Fitting a nanobody to an antibiotic biosynthesis monooxygenase

This site asks a binder to cover greasy aromatic rings while satisfying the histidines, arginines and exposed backbone beside them. Burying the rings usually pays, but burying a polar group without a partner carries a cost. The target is an antibiotic biosynthesis monooxygenase from Rhodospirillaceae, possibly one domain of the protein.

Target sequence: MFVAMNRFKVLADQAPAFEAIWRGREGRLGRQPGFLSFHLLRGPAAEGHVLYVSHACWRTEADFEAWAHSEAFAAAHRNGGQTRALLSEGPQFEGFTVVLTEGEDGSA

Starting nanobody: EVQLQASGGGLVQAGGSLRLSCAASRSISHFLRTGWYRQAPGKQRELVASIIFSGSTYYPDSVKGRFAISRDNAENTVYLQMNSLKPEDTAVYYCNTYLSIDNQFWGQGTQVTVSS

The two are predicted to dock like this:
Amino acid sequence: MFVAMNRFKVLADQAPAFEAIWRGREGRLGRQPGFLSFHLLRGPAAEGHVLYVSHACWRTEADFEAWAHSEAFAAAHRNGGQTRALLSEGPQFEGFTVVLTEGEDGSA
Amino acid sequence: EVQLQASGGGLVQAGGSLRLSCAASRSISHFLRTGWYRQAPGKQRELVASIIFSGSTYYPDSVKGRFAISRDNAENTVYLQMNSLKPEDTAVYYCNTYLSIDNQFWGQGTQVTVSS
Repeated sequence: MFVAMNRFKVLADQAPAFEAIWRGREGRLGRQPGFLSFHLLRGPAAEGHVLYVSHACWRTEADFEAWAHSEAFAAAHRNGGQTRALLSEGPQFEGFTVVLTEGEDGSA
Repeated sequence: EVQLQASGGGLVQAGGSLRLSCAASRSISHFLRTGWYRQAPGKQRELVASIIFSGSTYYPDSVKGRFAISRDNAENTVYLQMNSLKPEDTAVYYCNTYLSIDNQFWGQGTQVTVSS
């Protein structure tokens, strides 16, 4: 399993606007091969910003890479930059391979 | 804010080679995707190469085997090596980058002209 994260330092007075833009998006990842889940996470406030993380789970890194090169990726980002003015600095992408999973049944 | 500077275009004879450069104003090691597009007069802009954070690359069939995208993180630069150029490759070439899902930037275009 592969986890793709984007970290956003959102200006504190722009946090409602940031969330509104994300809530207004059409969900598109559910049709992509290997997509599992998406969450937009709100973190703590600190020094004039609130941390947000987009958190997406993929069955494999190869599935994520195929999407990241695709026209579906480009279409999803065609209006990219709508949130840029709301950030104190540019977002940061991070990718992670899952090395341990524990479910509700306690299997780990 | 990211600024992108595309360069390396010019006039070349068919069968020749050019190397385009896309220099970024900051570190490129965290870029989600960097791509090269081209647009000929009267045509839509089309993707000709992309490279993502992992180093994985993609090319459409029209340029596969002739074009190679690469990056140099130490120089904050993404390159497009174009070999076996054809008159049909004549276009303005643009680079763009996505820092994340919602944050993309475009460079200025550089003209590539391939004469027969």

All structures and effects on binding here are a prediction model's estimates, and none has been measured. Numbering runs sequentially along each chain, without an antibody scheme. Mutated residues always belong to the binder, and the residues they contact belong to the target.

The first variant combines N103D and Q104E in CDR3, where Asn103 rests against target Pro91 and Gln104 hydrogen-bonds to the backbone of His77. Predicted binding is improved, and this becomes the current lead. Asp103 forms a salt bridge with target Arg84, and Glu104 with Arg78. Charge complementarity is the likely reason, though the two contributions cannot be separated.

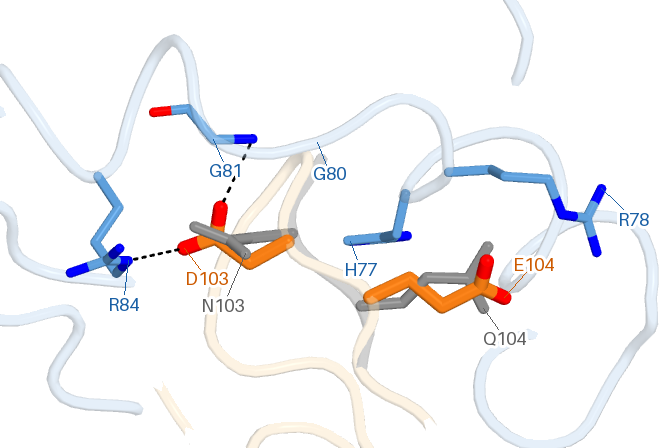
N103D and Q104E near target His77, Arg78 and Arg84, with old side chains gray, new ones orange and target residues blue. Dashes in these pictures mark polar contacts in a single prediction; the description keeps to bonds found in a majority of the models.

S56A and F105I alter a CDR2 serine that touches target Glu65 and hydrogen-bonds to His69, and a CDR3 phenylalanine that grazes Arg84. Predicted affinity is lower. Ala56 keeps only the backbone bond to His69, and Ile105 finds no lasting partner. Either the hydroxyl or the ring could be missed.

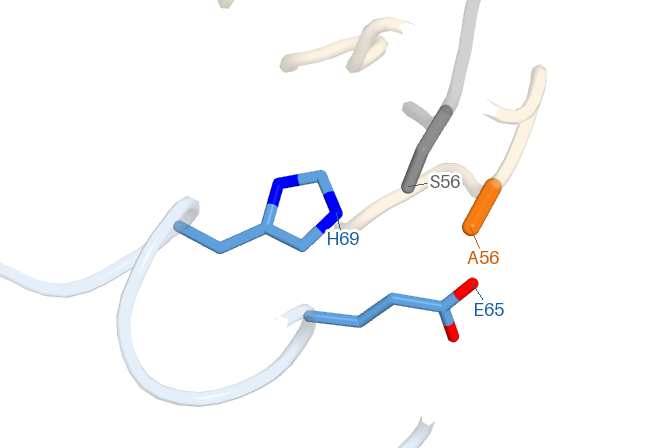
S56A beside target Glu65 and His69.

L99P replaces a CDR3 leucine that only brushes target Pro91. The variant is predicted to bind more tightly and becomes the current lead. Pro99 itself just skims Phe93, but binder Ile101 now lies against target Asn6 and bonds to it through its backbone. Proline may help indirectly, by shaping the loop.

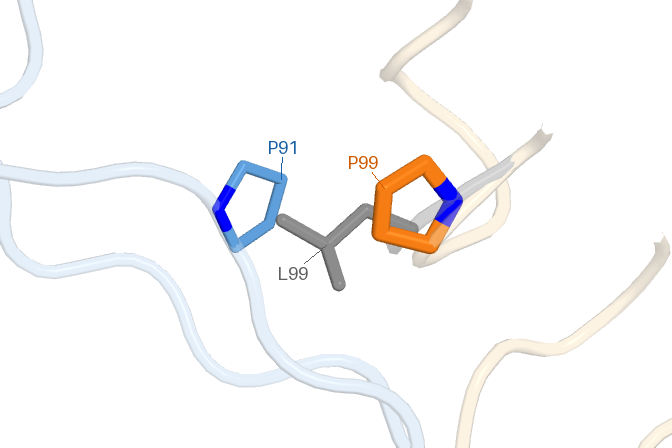
L99P near target Pro91.

I51K in CDR2 and P99R change residues in marginal contact with target His69 and Phe93, respectively. The pair is predicted to be tolerated, with no clear gain, and the lead stays. Both new side chains remain peripheral, while binder Ile101 trades target Trp67 for Phe8 and Trp22. Gains and losses may cancel.

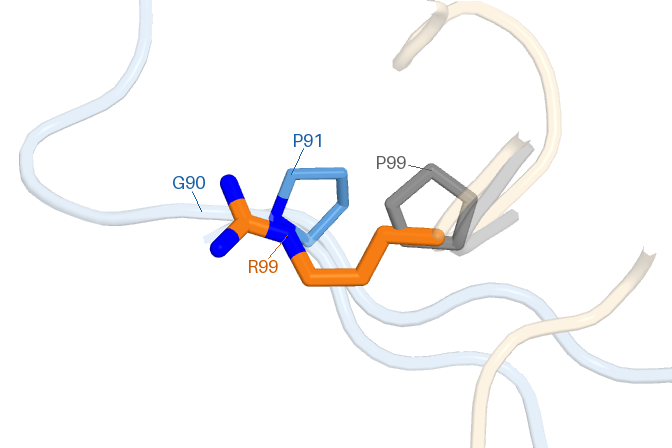
P99R near target Gly90 and Pro91.

Next come R33Q and F53L. Arg33, in CDR1, lies against target Phe73 and hydrogen-bonds to the backbone of Ala68, His69 and Ser70, while Phe53, in CDR2, nestles among Phe2, Phe64 and Phe93. Predicted binding is sharply reduced. The binder has no reliable placement, so new contacts cannot be read; weakening two anchors together is a plausible cause.

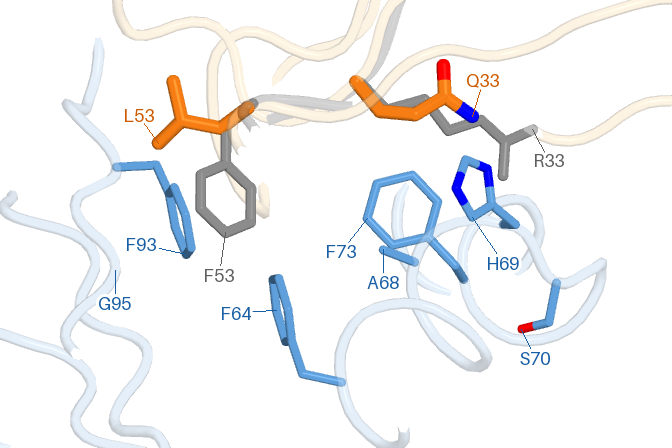
R33Q and F53L with target Phe64, Ala68, His69, Ser70, Phe73 and Phe93.

Y98N and E104R change a CDR3 tyrosine lying against target Phe73 and His77, and a glutamate that in this lead only grazes His77. The predicted effect is strongly negative. Asn98 retains just Phe73, although Arg104 bonds to the backbone of Ala74, His77 and Arg78. Lost aromatic surface, or positive charge beside Arg78, could outweigh those bonds.

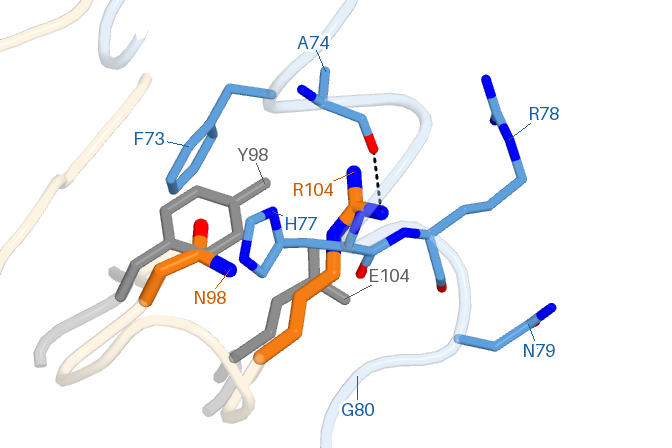
Y98N and E104R near target Phe73, Ala74, His77 and Arg78.

Y98W changes the same tyrosine, alongside S100A, where the serine touches target Pro91 and bonds through its backbone to His77. Predicted affinity is higher, making this the current lead. Trp98 spans Phe73, Ala74, His77 and Arg78 and bonds to the His77 backbone, while Ala100 sits against Pro91, Gln92 and Phe93. Binder framework Tyr37 also gains a hydrogen bond to target Arg78. A broader ring and a small nonpolar neighbor probably fit more closely, though neither is tested alone.

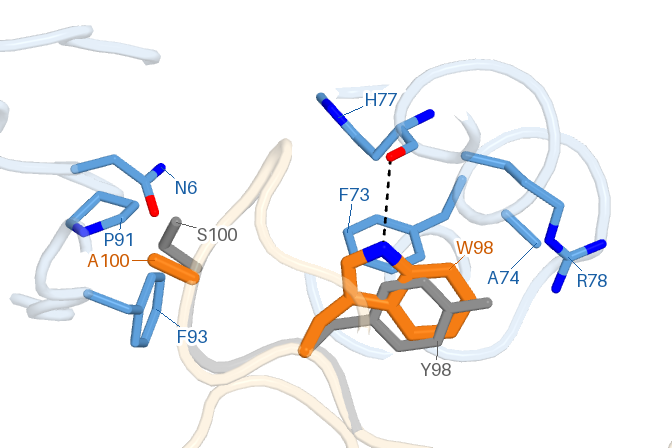
Y98W and S100A with target Phe73, His77, Arg78, Pro91 and Phe93.

R33K and E104I replace the backbone-binding arginine and the glutamate, which in this lead forms a salt bridge with target Arg78 and a backbone bond to Arg84. The combination is predicted to be damaging. Lys33 keeps Phe73, but its bonding reaches only Ala68, and Ile104 merely rests on Gly80. Positive charge alone seems a poor substitute for arginine's branched donors, although the lost salt bridge may also matter.

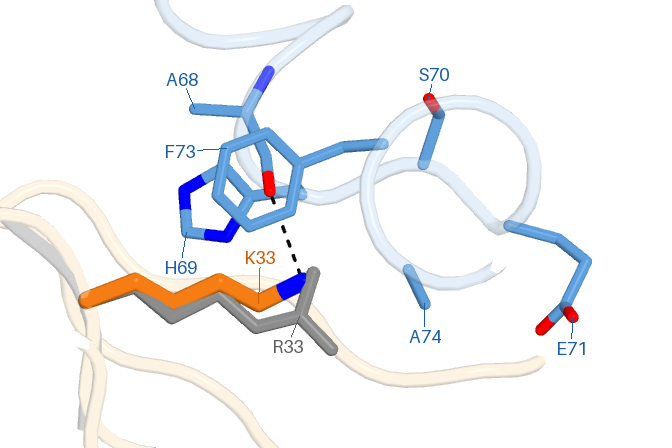
R33K beside target Ala68, His69, Ser70 and Phe73.

F53L returns with E104N, changing the ring in the target's phenylalanine cluster and the partner of its Arg78. Predicted affinity is much lower. Leu53 reaches only Phe93, and Asn104 makes no salt bridge, so both hydrophobic and electrostatic losses may contribute.

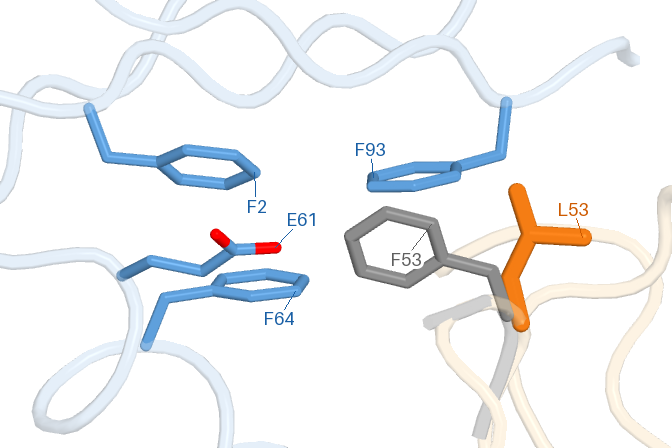
F53L among target Phe2, Phe64 and Phe93.

R33M alone changes the arginine that bonds to the target backbone from Ala68 to Ser70. This variant is predicted to bind more weakly. Met33 lies against Ala68 and Phe73 but cannot donate hydrogen bonds, suggesting that arginine's polar tip matters beyond the surface its stem covers.

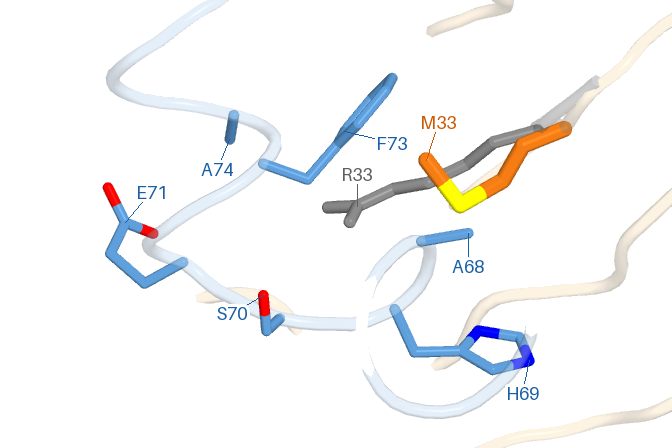
R33M beside target Ala68, His69, Ser70 and Phe73.

S50H swaps a CDR2 serine that hydrogen-bonds to target His69. Predicted binding is reduced. His50 touches His69 without that bond, and binder Ser56 loses its backbone bond to the same residue. The ring probably crowds a snug polar arrangement.

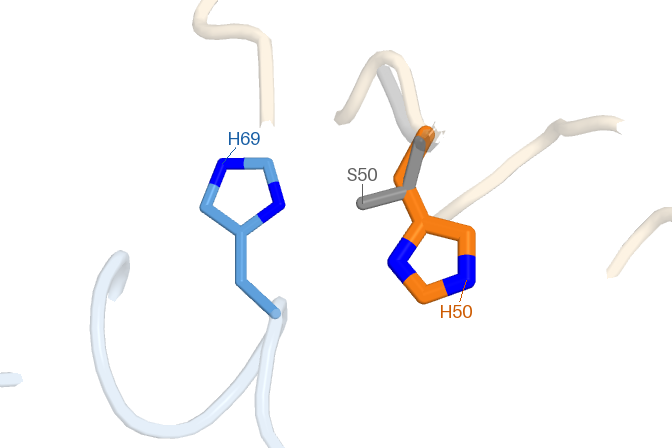
S50H beside target His69.

L32P changes a CDR1 leucine set among target Phe64, Phe73 and Phe93, while E104L changes the glutamate paired with Arg78. The pair is predicted to be severely damaging. Pro32 misses Phe64, and Leu104 has no stable contact. Poorer filling, altered loop shape or lost charge could each be responsible.

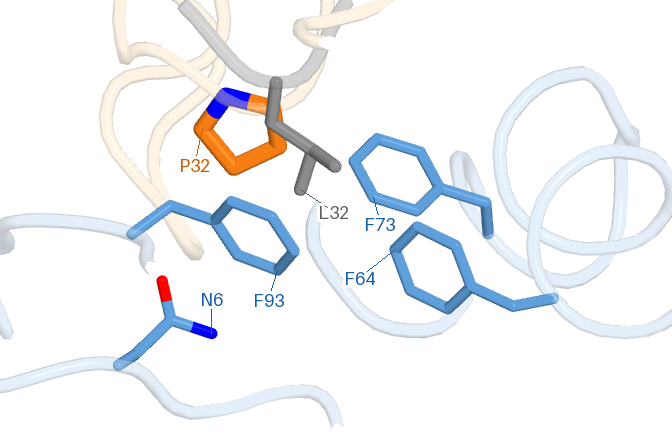
L32P among target Phe64, Phe73 and Phe93.

Y58W in CDR2 and F105Y exchange aromatics resting against target His69 and Arg84, respectively. Predicted binding is essentially unchanged, and the lead stands. Trp58 still covers His69, and Tyr105 touches Arg84 lightly, so these positions appear to accept other rings.

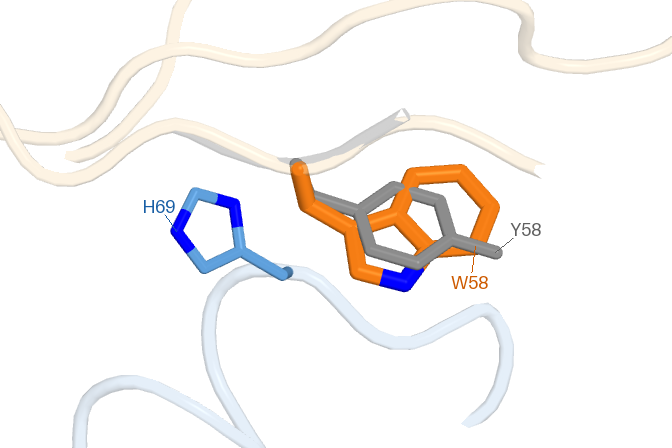
Y58W beside target His69.

F53L now appears alone, replacing the ring that contacts target Phe2, Phe64 and Phe93. The predicted effect is negative. Leu53 only brushes Phe93, apparently too short to fill the cluster. The drop is smaller than with E104N added, implying that Glu104 contributes too.

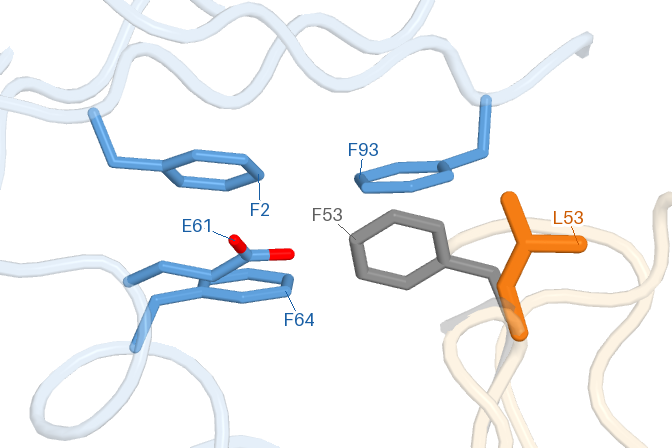
F53L with target Phe2, Glu61, Phe64 and Phe93.

S50T and D102G alter the serine bonded to target His69 and a CDR3 aspartate that forms a salt bridge with Arg25 and a hydrogen bond with His77. The variant is predicted to bind far more weakly. Thr50 keeps its bond, whereas Gly102 loses both interactions and may loosen the loop. That makes D102G the likelier cause, though it is not isolated.

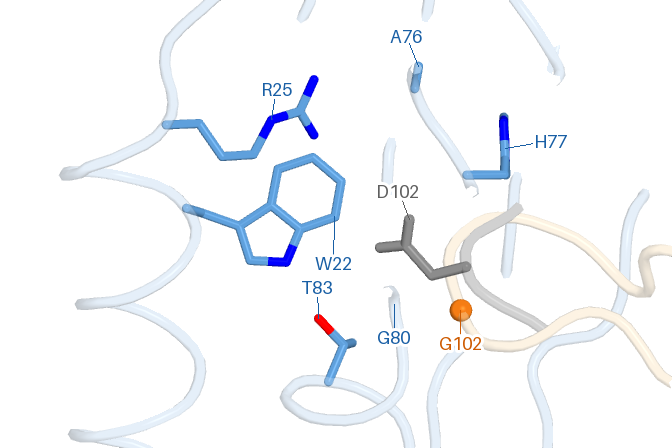
D102G near target Arg25, His77, Gly80 and Thr83.

I52F changes a CDR2 isoleucine lying across target Glu65, Ala68 and His69, and F105L changes the ring against Arg84. Predicted affinity is lower. Phe52 keeps the same partners, but binder Arg33 and Ser50 lose hydrogen bonds, and Leu105 makes no persistent contact. Added bulk at 52 may displace its neighbors, or the ring at 105 may be missed.

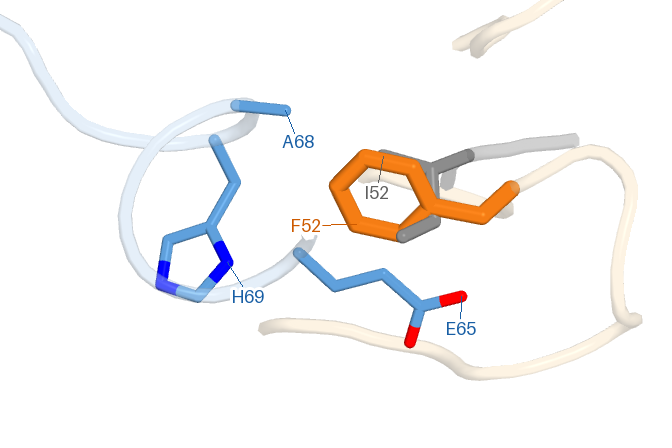
I52F against target Glu65, Ala68 and His69.

I51Q and P99M revisit the residues that skim target His69 and Phe93. Predicted binding is greatly reduced. The contacts stay essentially the same and do not explain the result, particularly since lysine and arginine were tolerated together here.

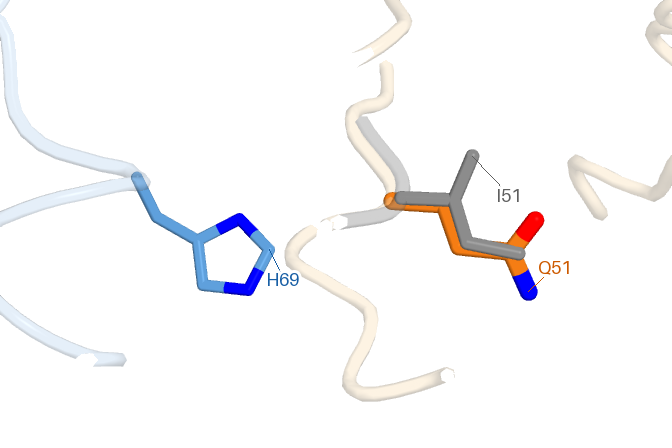
I51Q near target His69.

H30M changes a CDR1 histidine grazing target Phe93, and A100H the alanine against Pro91, Gln92 and Phe93. The predicted effect is markedly negative. Met30 stays marginal, His100 keeps only Pro91, and binder Ile101 loses Phe8 and its backbone bond to Asn6. Bulk at 100 may push the loop away, although H30M could contribute.

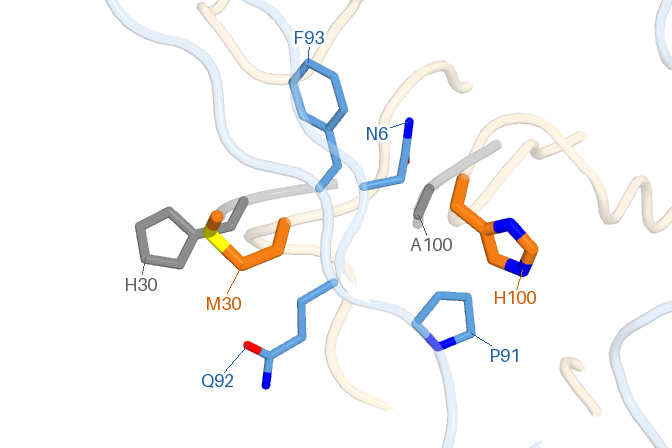
A100H and H30M near target Asn6, Pro91, Gln92 and Phe93.

The best design overall carries Y98W, L99P, S100A, N103D and Q104E, all in CDR3. It is predicted to bind much more tightly than the starting nanobody, with a confidently modelled interface.

Final nanobody: EVQLQASGGGLVQAGGSLRLSCAASRSISHFLRTGWYRQAPGKQRELVASIIFSGSTYYPDSVKGRFAISRDNAENTVYLQMNSLKPEDTAVYYCNTWPAIDDEFWGQGTQVTVSS

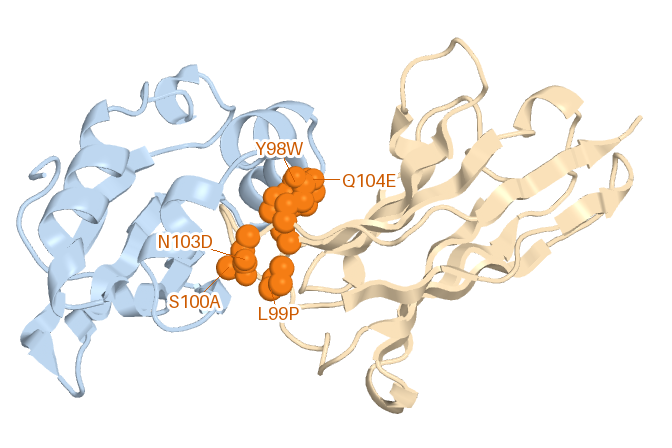
The final complex, with the target pale blue, the binder pale orange and side chains that differ from the start as orange spheres.

The predictions favor a binder that fills the target's phenylalanine patch with Leu32 and an aromatic Phe53, and lays a broad ring at 98 over target Phe73 and His77. They favor arginine at 33 to bond with the target backbone from Ala68 to Ser70, and small hydroxyl side chains at 50 and 56 around target His69. In CDR3, they favor proline at 99 and a small residue at 100, with Ile101 reaching target Phe8 and Trp22, followed by acids at 102, 103 and 104 facing target Arg25, Arg84 and Arg78. Binder positions 58 and 105 appear to accept alternative aromatics.

The clearest things to avoid are leucine at 53, losing the hydrogen-bond donors at 33, and a ring at 50. On the less direct evidence of paired mutations, the predictions also discourage removing the acids at 102 or 104, shrinking 98, enlarging 52 or 100, and making 105 aliphatic.